# A helical minibinder on the Paenibacillus DUF6884 domain

The binder covers a patch of mixed character. Its middle is greasy, built from leucine, isoleucine and phenylalanine side chains. Lysines and arginines surround this, and several loops, rich in glycine, expose their backbone. A good partner therefore has three things to satisfy: hydrophobic surface, positive charge and backbone polar groups. The target is a DUF6884 domain-containing protein from Paenibacillus, and the binder is a 92-residue minibinder that makes most of its contacts through its first two helices.

Every structure here is computed, and so is every effect on binding: these are predictions, not measurements.

Target sequence: MCIIPCGSRKIWDSDRQAVGSYEAQYVYTGALHRKCQAYARAHFEHWCILSAKHGFLFKHDIVPENYNVRFGTNHPQLVTISELRQQAVEKKIDQAAEIVMLGGKKFRKLLPFIFTSEGQVFNFPLSDCAGIGYMLQRLDGVIENNSEMKPILLDGDKLV

Starting binder sequence: QERSPEDREWNRELQREDLEEIEELRRRVRRFRRRRRGGGGYYGYSRRGRRRDRREFEELEREFYELEYEVGSEEAILEARELLRELERLAQ

Co-folded model of the target and the binder:
Amino acid sequence: MCIIPCGSRKIWDSDRQAVGSYEAQYVYTGALHRKCQAYARAHFEHWCILSAKHGFLFKHDIVPENYNVRFGTNHPQLVTISELRQQAVEKKIDQAAEIVMLGGKKFRKLLPFIFTSEGQVFNFPLSDCAGIGYMLQRLDGVIENNSEMKPILLDGDKLV
Amino acid sequence: QERSPEDREWNRELQREDLEEIEELRRRVRRFRRRRRGGGGYYGYSRRGRRRDRREFEELEREFYELEYEVGSEEAILEARELLRELERLAQ
């Protein structure tokens, strides 16, 4: 299972013809999101988007309208940990043996708040990048070579 | 709607990480500024030195544009914009 970040730039911001609702796979247009989606599609059968408003979105889930809700704000529509836990169970993301999160290091502490099941391994292959520019460069390299990023696990976890 | 203690803790961590990313960019801008003031060391303003400075400027500018869409706090956004203005001034 691969989880990718959404970003704030959306199809309604980029395309003056965009109206109405869209599937989540078409909504997020930022550079980091697009590169993460390309990597996820190349290497994972199952992947989803972590939205600050909607929580976990599979590629065909509907986003009904534009929004401006960001992680790290006090916005009343910001998704809660309780909502994310509920979605993880309902969407069976909590059943995955490995979760690869393509966000930066700030997500290393988020996943333990959401996923409390024993035996899940968390992999953060962009979490050692000093900033977003280095994340973009790493993604460009592995997408071009059709290769996988080196695993970066939480303390004590190891891939077999 | 009132946020749980867990939600508040998670938000503080996200805000902290955003500000740390801004501080890393600030350190890179400071290094870029010092090099331009100091005249580039052994090679000075050589062709190789100018190409390196141009590449670093372009990387920093790209990072600032992407960062504005990725950080959540208004404080971090305003700090990023201030640093971009400083970088653009140094590039003149």
């Amino acid at each position: 299972m691969c989880i990718i970040p959404c970003g704030s730039r959306k199809i309604w911001d980029s395309d003056r013809q965009a109206v109405g609702s869209y599937e989540a796979q078409y909504v997020y247009t930022g550079a980091l999101h697009r590169k993460c989606q390309a990597y996820a599609r190349a290497h994972f059968e199952h992947w989803c988007i972590l939205s600050a408003k909607h929580g976990f979105l599979f590629k065909h889930d509907i986003v009904p309208e534009n929004y401006n809700v960001r992680f790290g704000t006090n916005h009343p529509q910001l998704v809660t940990i309780s909502e994310l836990r509920q979605q993880a169970v309902e969407k069976k993301i909590d059943q995955a043996a490995e979760i690869v999160m393509l966000g930066g290091k700030k997500f290393r502490k988020l996943l333990p708040f959401i996923f409390t099941s024993e035996g899940q391994v968390f992999n953060f292959p962009l979490s050692d990048c000093a900033g977003i520019g280095y994340m973009l460069q790493r993604l460009d390299g592995v997408i071009e070579n059709n290769s996988e990023m080196k695993p970066i696990l939480l303390d004590g976890d190891k891939l077999v | 709607q009132e946020r749980s203690p867990e939600d508040r803790e998670w938000n503080r961590e996200l805000q902290r990480e955003d500000l740390e990313e801004i501080e890393e960019l600030r350190r890179r801008v400071r290094r870029f500024r010092r090099r331009r003031r100091g005249g580039g060391g052994y090679y000075g303003y050589s062709r190789r030195g100018r190409r390196r400075d141009r590449r670093e400027f372009e990387e920093l500018e790209r990072e600032f544009y992407e960062l504005e869409y990725e950080v959540g706090s208004e404080e971090a956004i305003l700090e990023a914009r201030e640093l971009l203005r400083e970088l653009e001034r140094l590039a003149q």

Each step changes the parent sequence, meaning the best design so far. A mutation is carried forward only if it is predicted to improve on that parent.

## 1. Tyr69→Asp

Tyr69 sits on the binder's second helix, beside a target loop. It hydrogen-bonds Ser8 through its backbone and Arg9 through its side chain, and also lies against Arg9.

With Tyr69→Asp, the binder may well bind the target more avidly. The mutation is carried forward. In the model, Asp69 keeps the backbone pairing with Ser8, adds side-chain hydrogen bonds to Ser8 and the backbone of Arg9, and forms a salt bridge with Arg9. The likely reason is charge: a small acid suits an arginine better than a neutral phenol.

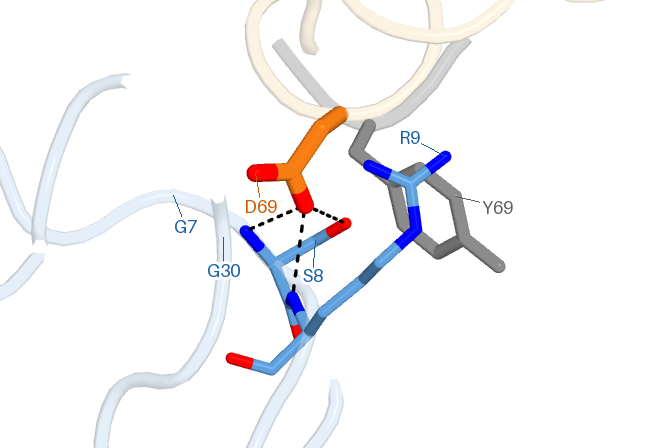
Tyr69→Asp on the binder, old side chain gray and new one orange, with target residues Gly7, Ser8, Arg9 and Gly30 in blue. In every panel, a dashed line is a polar contact in that particular model; the text follows the consensus of the predictions, so the two can differ.

## 2. Asn11→Glu

Asn11, on the first helix, hydrogen-bonds the backbone of the target's Gly72 and Thr73 and rests against Gly72.

Assuming the binder acquires Asn11→Glu, the complex with the target is predicted to be as stable as before, so the parent sequence stands. Glu11 gives up those hydrogen bonds and lies against the target's Leu78 instead. The binder's Arg3 also loses hydrogen bonds to the backbone of His75 and Pro76. Why these losses cost nothing overall is not clear from the contacts.

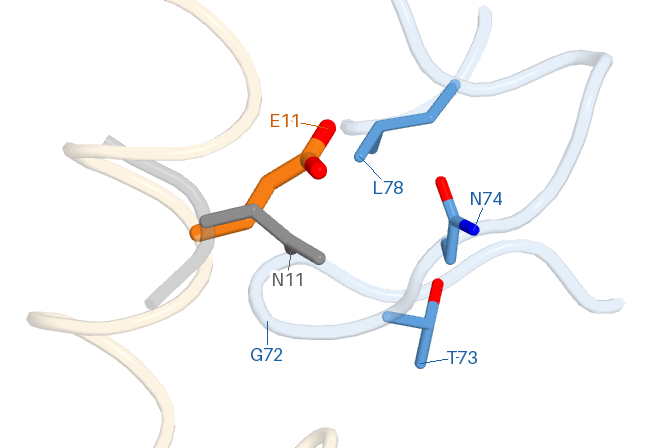
Asn11→Glu on the binder, near target residues Gly72, Thr73, Asn74 and Leu78.

## 3. Gln1→Glu

Gln1 lies in the loop at the start of the binder and has no lasting contact with the target.

Gln1→Glu on the target: probable wash. The parent sequence is unchanged. Glu1 makes no lasting contact either, which probably explains why the added charge has no visible effect.

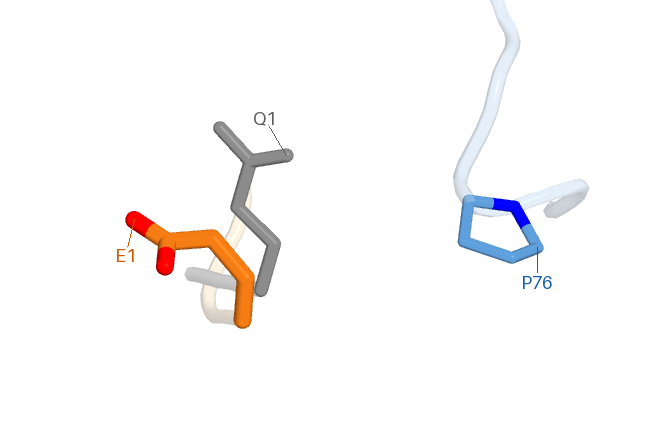
Gln1→Glu at the start of the binder, with target residue Pro76.

## 4. Asp7→Thr

Asp7, on the first helix, rests against the target's Thr80 and Ile81, and its side chain hydrogen-bonds the backbone of Ile81.

With Asp7→Thr, the binder may well bind the target less avidly, and the mutation is dropped. Thr7 keeps only a marginal contact with Ile81. At the second helix, the hydrogen bond from Tyr65 and the salt bridge from Asp69, both to the target's Arg9, disappear too. The lost hydrogen bond at position 7 is a plausible cause, though not the only candidate.

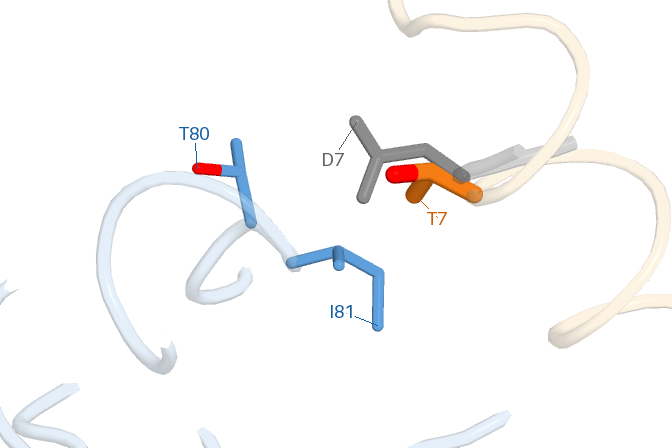
Asp7→Thr on the binder, facing target residues Thr80 and Ile81.

## 5. Glu17→Leu

Glu17, on the first helix, lies along the target's Lys106 and forms a salt bridge with Lys109.

Assuming the binder acquires Glu17→Leu, the complex with the target is expected to be as stable as before. The parent sequence keeps Glu17. Leu17 loses the salt bridge but touches both Lys106 and Lys109, so contact with the lysines' long carbon chains may make up for the missing charge.

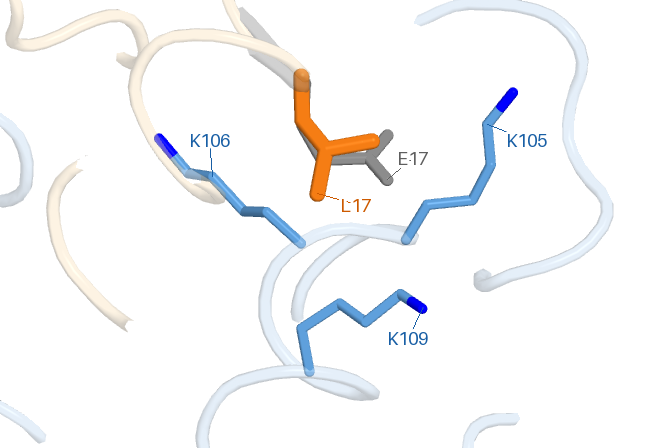
Glu17→Leu on the binder, among target residues Lys105, Lys106 and Lys109.

## 6. Glu66→Trp

Glu66, on the second helix, sits against the target's Ile132 and Leu136.

Glu66→Trp on the target: probable wash. The mutation is not kept. Trp66 touches Gly133 as well as the two original residues, but the binder's Tyr65 loses all its contacts with Arg9. The extra aromatic surface and those losses may cancel out.

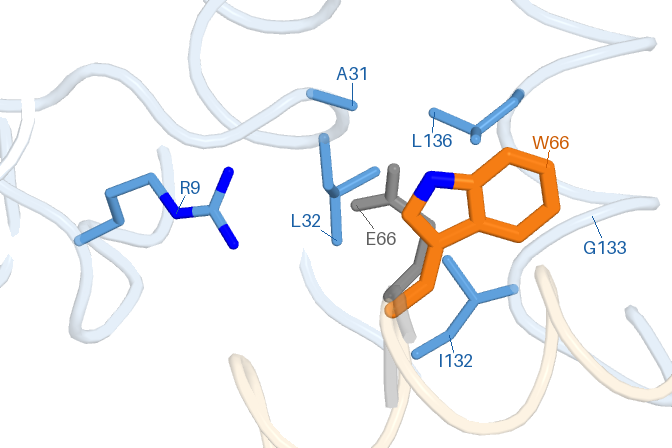
Glu66→Trp on the binder, with target residues Arg9, Ala31, Leu32, Ile132, Gly133 and Leu136.

## 7. Asp7→Ile

This step returns to Asp7, which still touches Thr80 and Ile81 and hydrogen-bonds the backbone of Ile81.

With Asp7→Ile, the binder may well bind the target less avidly, and Asp7 stays. Ile7 remains against Ile81 but, being a hydrocarbon, cannot replace the side-chain hydrogen bond. The salt bridge between the binder's Glu6 and the target's Arg85 is lost as well.

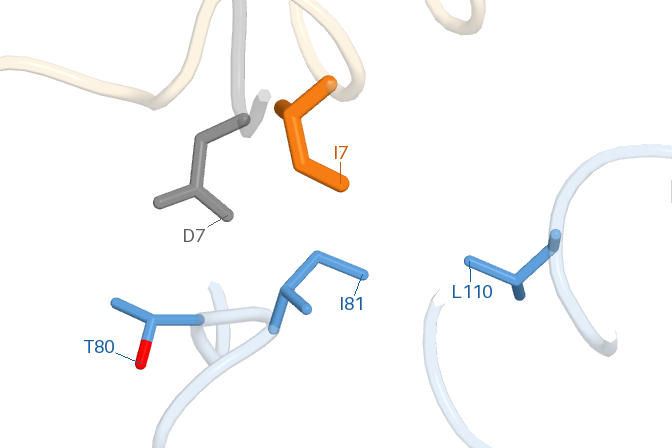
Asp7→Ile on the binder, near target residues Thr80, Ile81 and Leu110.

## 8. Leu14→Met

Leu14, on the first helix, lies against the target's Phe71 and Lys106.

Assuming the binder acquires Leu14→Met, the complex with the target is predicted to be more stable. Met14 joins the parent sequence. It keeps both contacts and adds Phe107 and Leu110, while Glu17 loses its salt bridge with Lys109. A longer, flexible, still hydrophobic side chain probably covers more of this greasy surface.

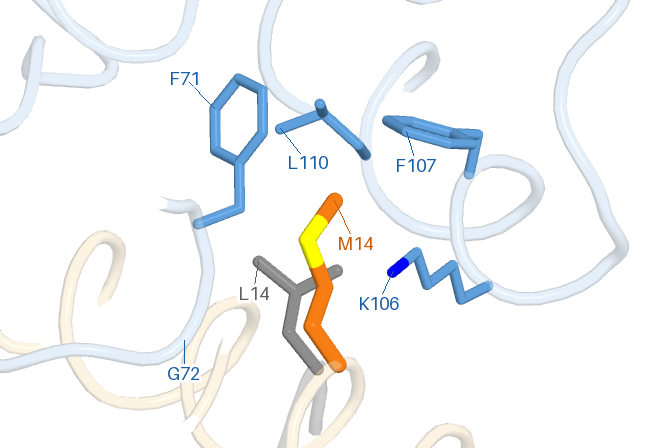
Leu14→Met on the binder, with target residues Phe71, Gly72, Lys106, Phe107 and Leu110.

## 9. Asp7→Leu

Asp7 has the same contacts in the new parent: Thr80, Ile81 and the hydrogen bond to the backbone of Ile81.

Asp7→Leu on the target: probable impairment. The mutation is rejected. Leu7 shifts to the target's Leu78 and, like isoleucine, cannot make the hydrogen bond. The binder's Trp10 also loses its contact with Ile81.

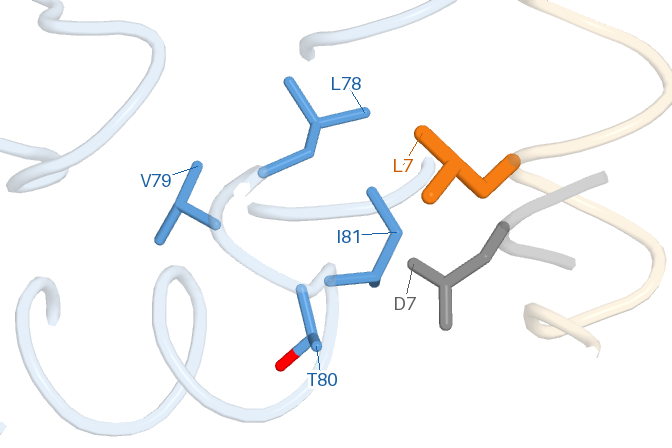
Asp7→Leu on the binder, near target residues Leu78, Val79, Thr80 and Ile81.

## 10. Trp10→Met

Trp10, on the first helix, is buried against the target's Phe71, Ile81, Leu110 and Phe113.

With Trp10→Met, the binder may well bind the target just as before, so Trp10 remains. Met10 loses Phe71 but holds the other three contacts. Its own hydrophobic character probably compensates for its smaller size, even though salt bridges from Glu13 and Glu17 to target lysines also vanish.

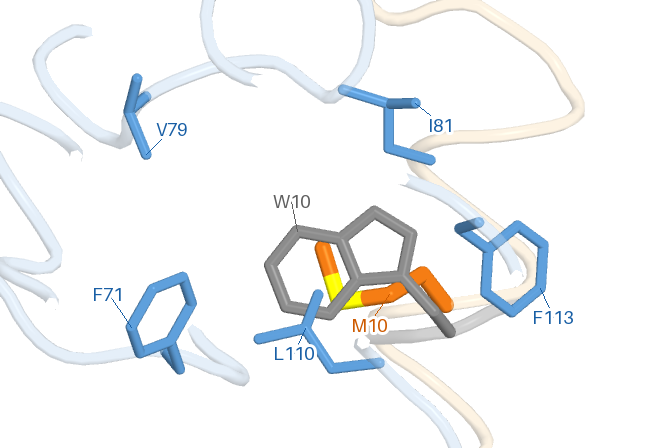
Trp10→Met on the binder, against target residues Phe71, Val79, Ile81, Leu110 and Phe113.

## 11. Glu17→Pro

In the current parent, Glu17 touches the target's Lys105 and Lys106 and forms a salt bridge with Lys105.

Assuming the binder acquires Glu17→Pro, the complex with the target is predicted to be less stable. Glu17 is retained. Pro17 still touches both lysines but loses the salt bridge. Since leucine, also uncharged, was neutral here, the likelier problem is proline's poor fit within a helix.

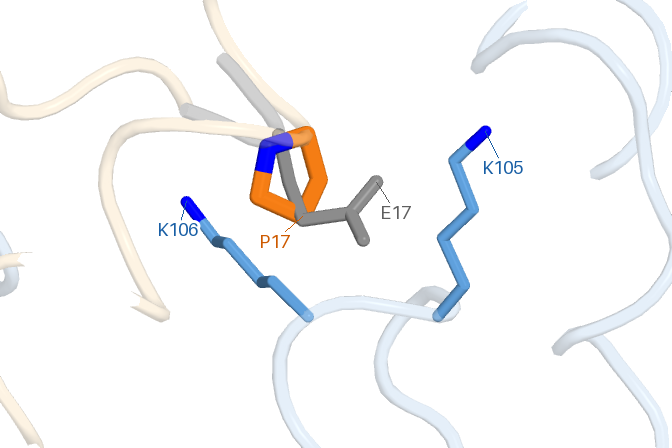
Glu17→Pro on the binder, with target residues Lys105 and Lys106.

## 12. Glu63→Lys

Glu63, on the second helix, rests against the target's Ile132 and hydrogen-bonds the backbone of Gly133.

Glu63→Lys on the target: probable impairment, and a large one. The parent sequence stands. Lys63 has no lasting contact with the target, and Glu66 loses Ile132 too. Reversing the charge seems to be poorly tolerated here, though the contacts alone hardly account for so large a drop.

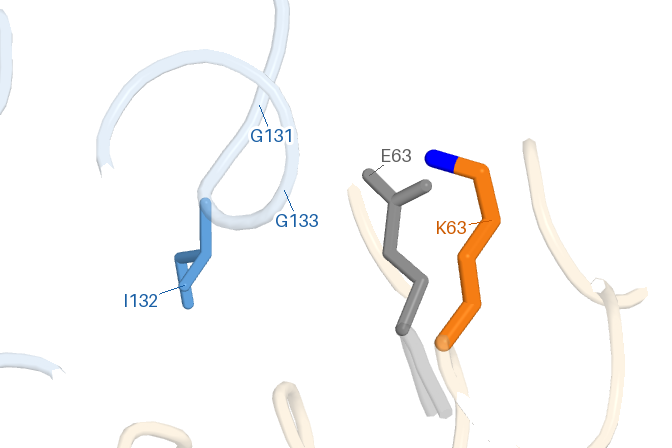
Glu63→Lys on the binder, near target residues Gly131, Ile132 and Gly133.

## 13. Glu13→Arg

Glu13, on the first helix, lies against the target's Lys109 and forms a salt bridge with it.

With Glu13→Arg, the binder may well bind the target just as before. The mutation is not adopted. Arg13 still touches Lys109, now as one positive charge beside another. Both side chains are long and may sit partly in water, which would soften the repulsion.

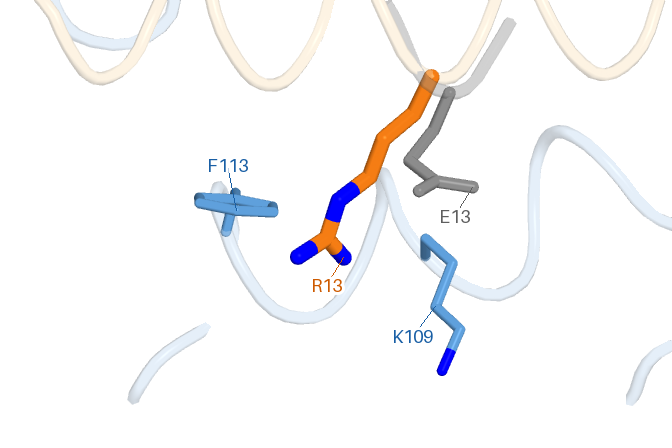
Glu13→Arg on the binder, with target residues Lys109 and Phe113.

## 14. Asn11→Leu

Asn11 again hydrogen-bonds the backbone of the target's Gly72 and Thr73 and touches Gly72.

Assuming the binder acquires Asn11→Leu, the complex with the target is expected to be more stable. Leu11 is carried forward. It trades the hydrogen bonds for contact with Gly72 and Asn74, and Arg3 gains a hydrogen bond to Asn74. Hydrophobic contact may be worth more here than the polar bonds, whose loss was also harmless with glutamate.

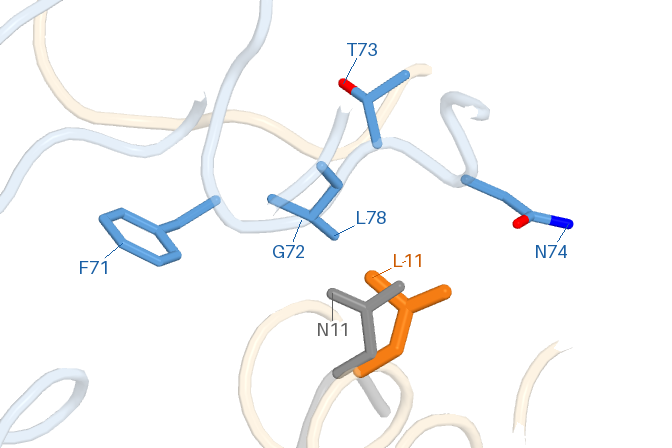
Asn11→Leu on the binder, near target residues Phe71, Gly72, Thr73, Asn74 and Leu78.

## 15. Glu70→Gln

Glu70, near the end of the second helix, lies against the target's Leu32 and Ile132, and its backbone hydrogen-bonds Lys106.

Glu70→Gln on the target: probable improvement. Gln70 enters the parent sequence. It keeps both hydrophobic contacts, and its side chain hydrogen-bonds the backbone of Cys6. A neutral polar group probably suits this spot better than a charged one.

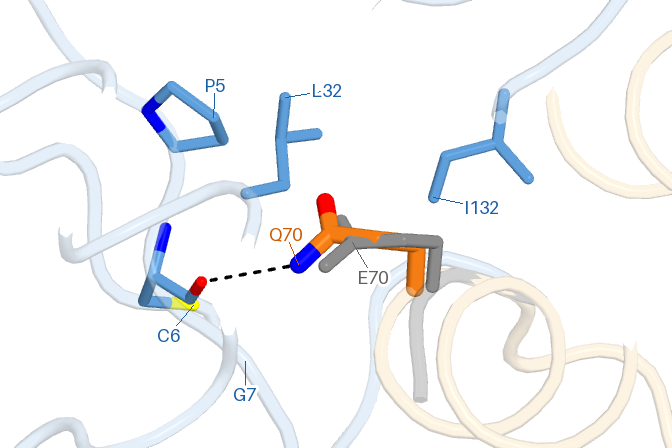
Glu70→Gln on the binder, with target residues Pro5, Cys6, Gly7, Leu32 and Ile132.

## 16. Glu63→Gln

Glu63 now touches only the target's Gly133.

With Glu63→Gln, the binder may well bind the target just as before, and Glu63 stays. Gln63 keeps the contact with Gly133. Similar in size to glutamate, it probably fits equally well, which suggests that a negative charge is not essential here.

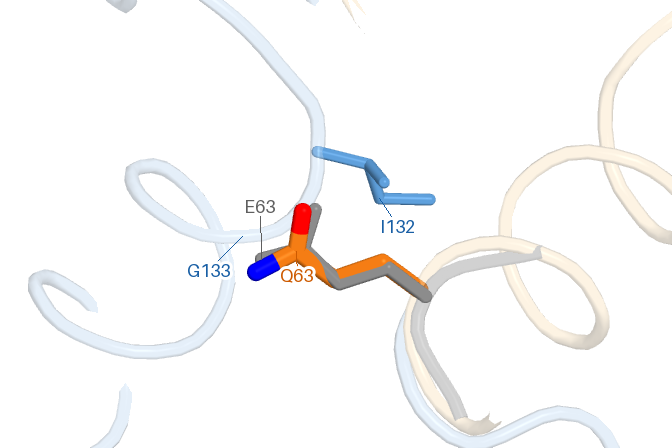
Glu63→Gln on the binder, near target residues Ile132 and Gly133.

## The final design

The best design carries Leu11, Met14, Asp69 and Gln70. Together they give a predicted binding far better than the start's, with a confidently modelled interface.

Final binder sequence: QERSPEDREWLREMQREDLEEIEELRRRVRRFRRRRRGGGGYYGYSRRGRRRDRREFEELEREFYELEDQVGSEEAILEARELLRELERLAQ

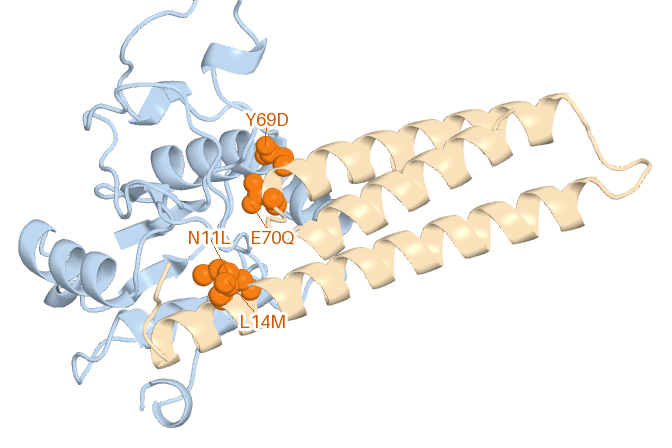
The whole final complex, target pale blue and binder pale orange, with the side chains that differ from the start as orange spheres.

## What this target wants from a binder

The predictions favor a first helix with a hydrophobic face. Position 10 needs a large hydrophobic side chain against Ile81, Leu110 and Phe113 of the target; tryptophan and methionine do equally well. Position 14 favors methionine over leucine, and position 11 favors leucine over asparagine or glutamate.

Polar groups matter where they meet something specific. Aspartate at position 7 bonds the backbone of the target's Ile81, and threonine, isoleucine and leucine are all predicted to be worse. On the second helix, aspartate at position 69 suits Ser8 and Arg9, and glutamine at position 70 suits the backbone of Cys6.

The salt bridges to the target's lysines look less critical. Position 17 accepts leucine and position 13 accepts arginine without predicted loss. Position 66 takes glutamate or tryptophan.

The predictions advise against replacing Asp7, putting proline at position 17 or putting lysine at position 63, where glutamate and glutamine serve equally well. Whether any of these designs truly binds remains to be tested.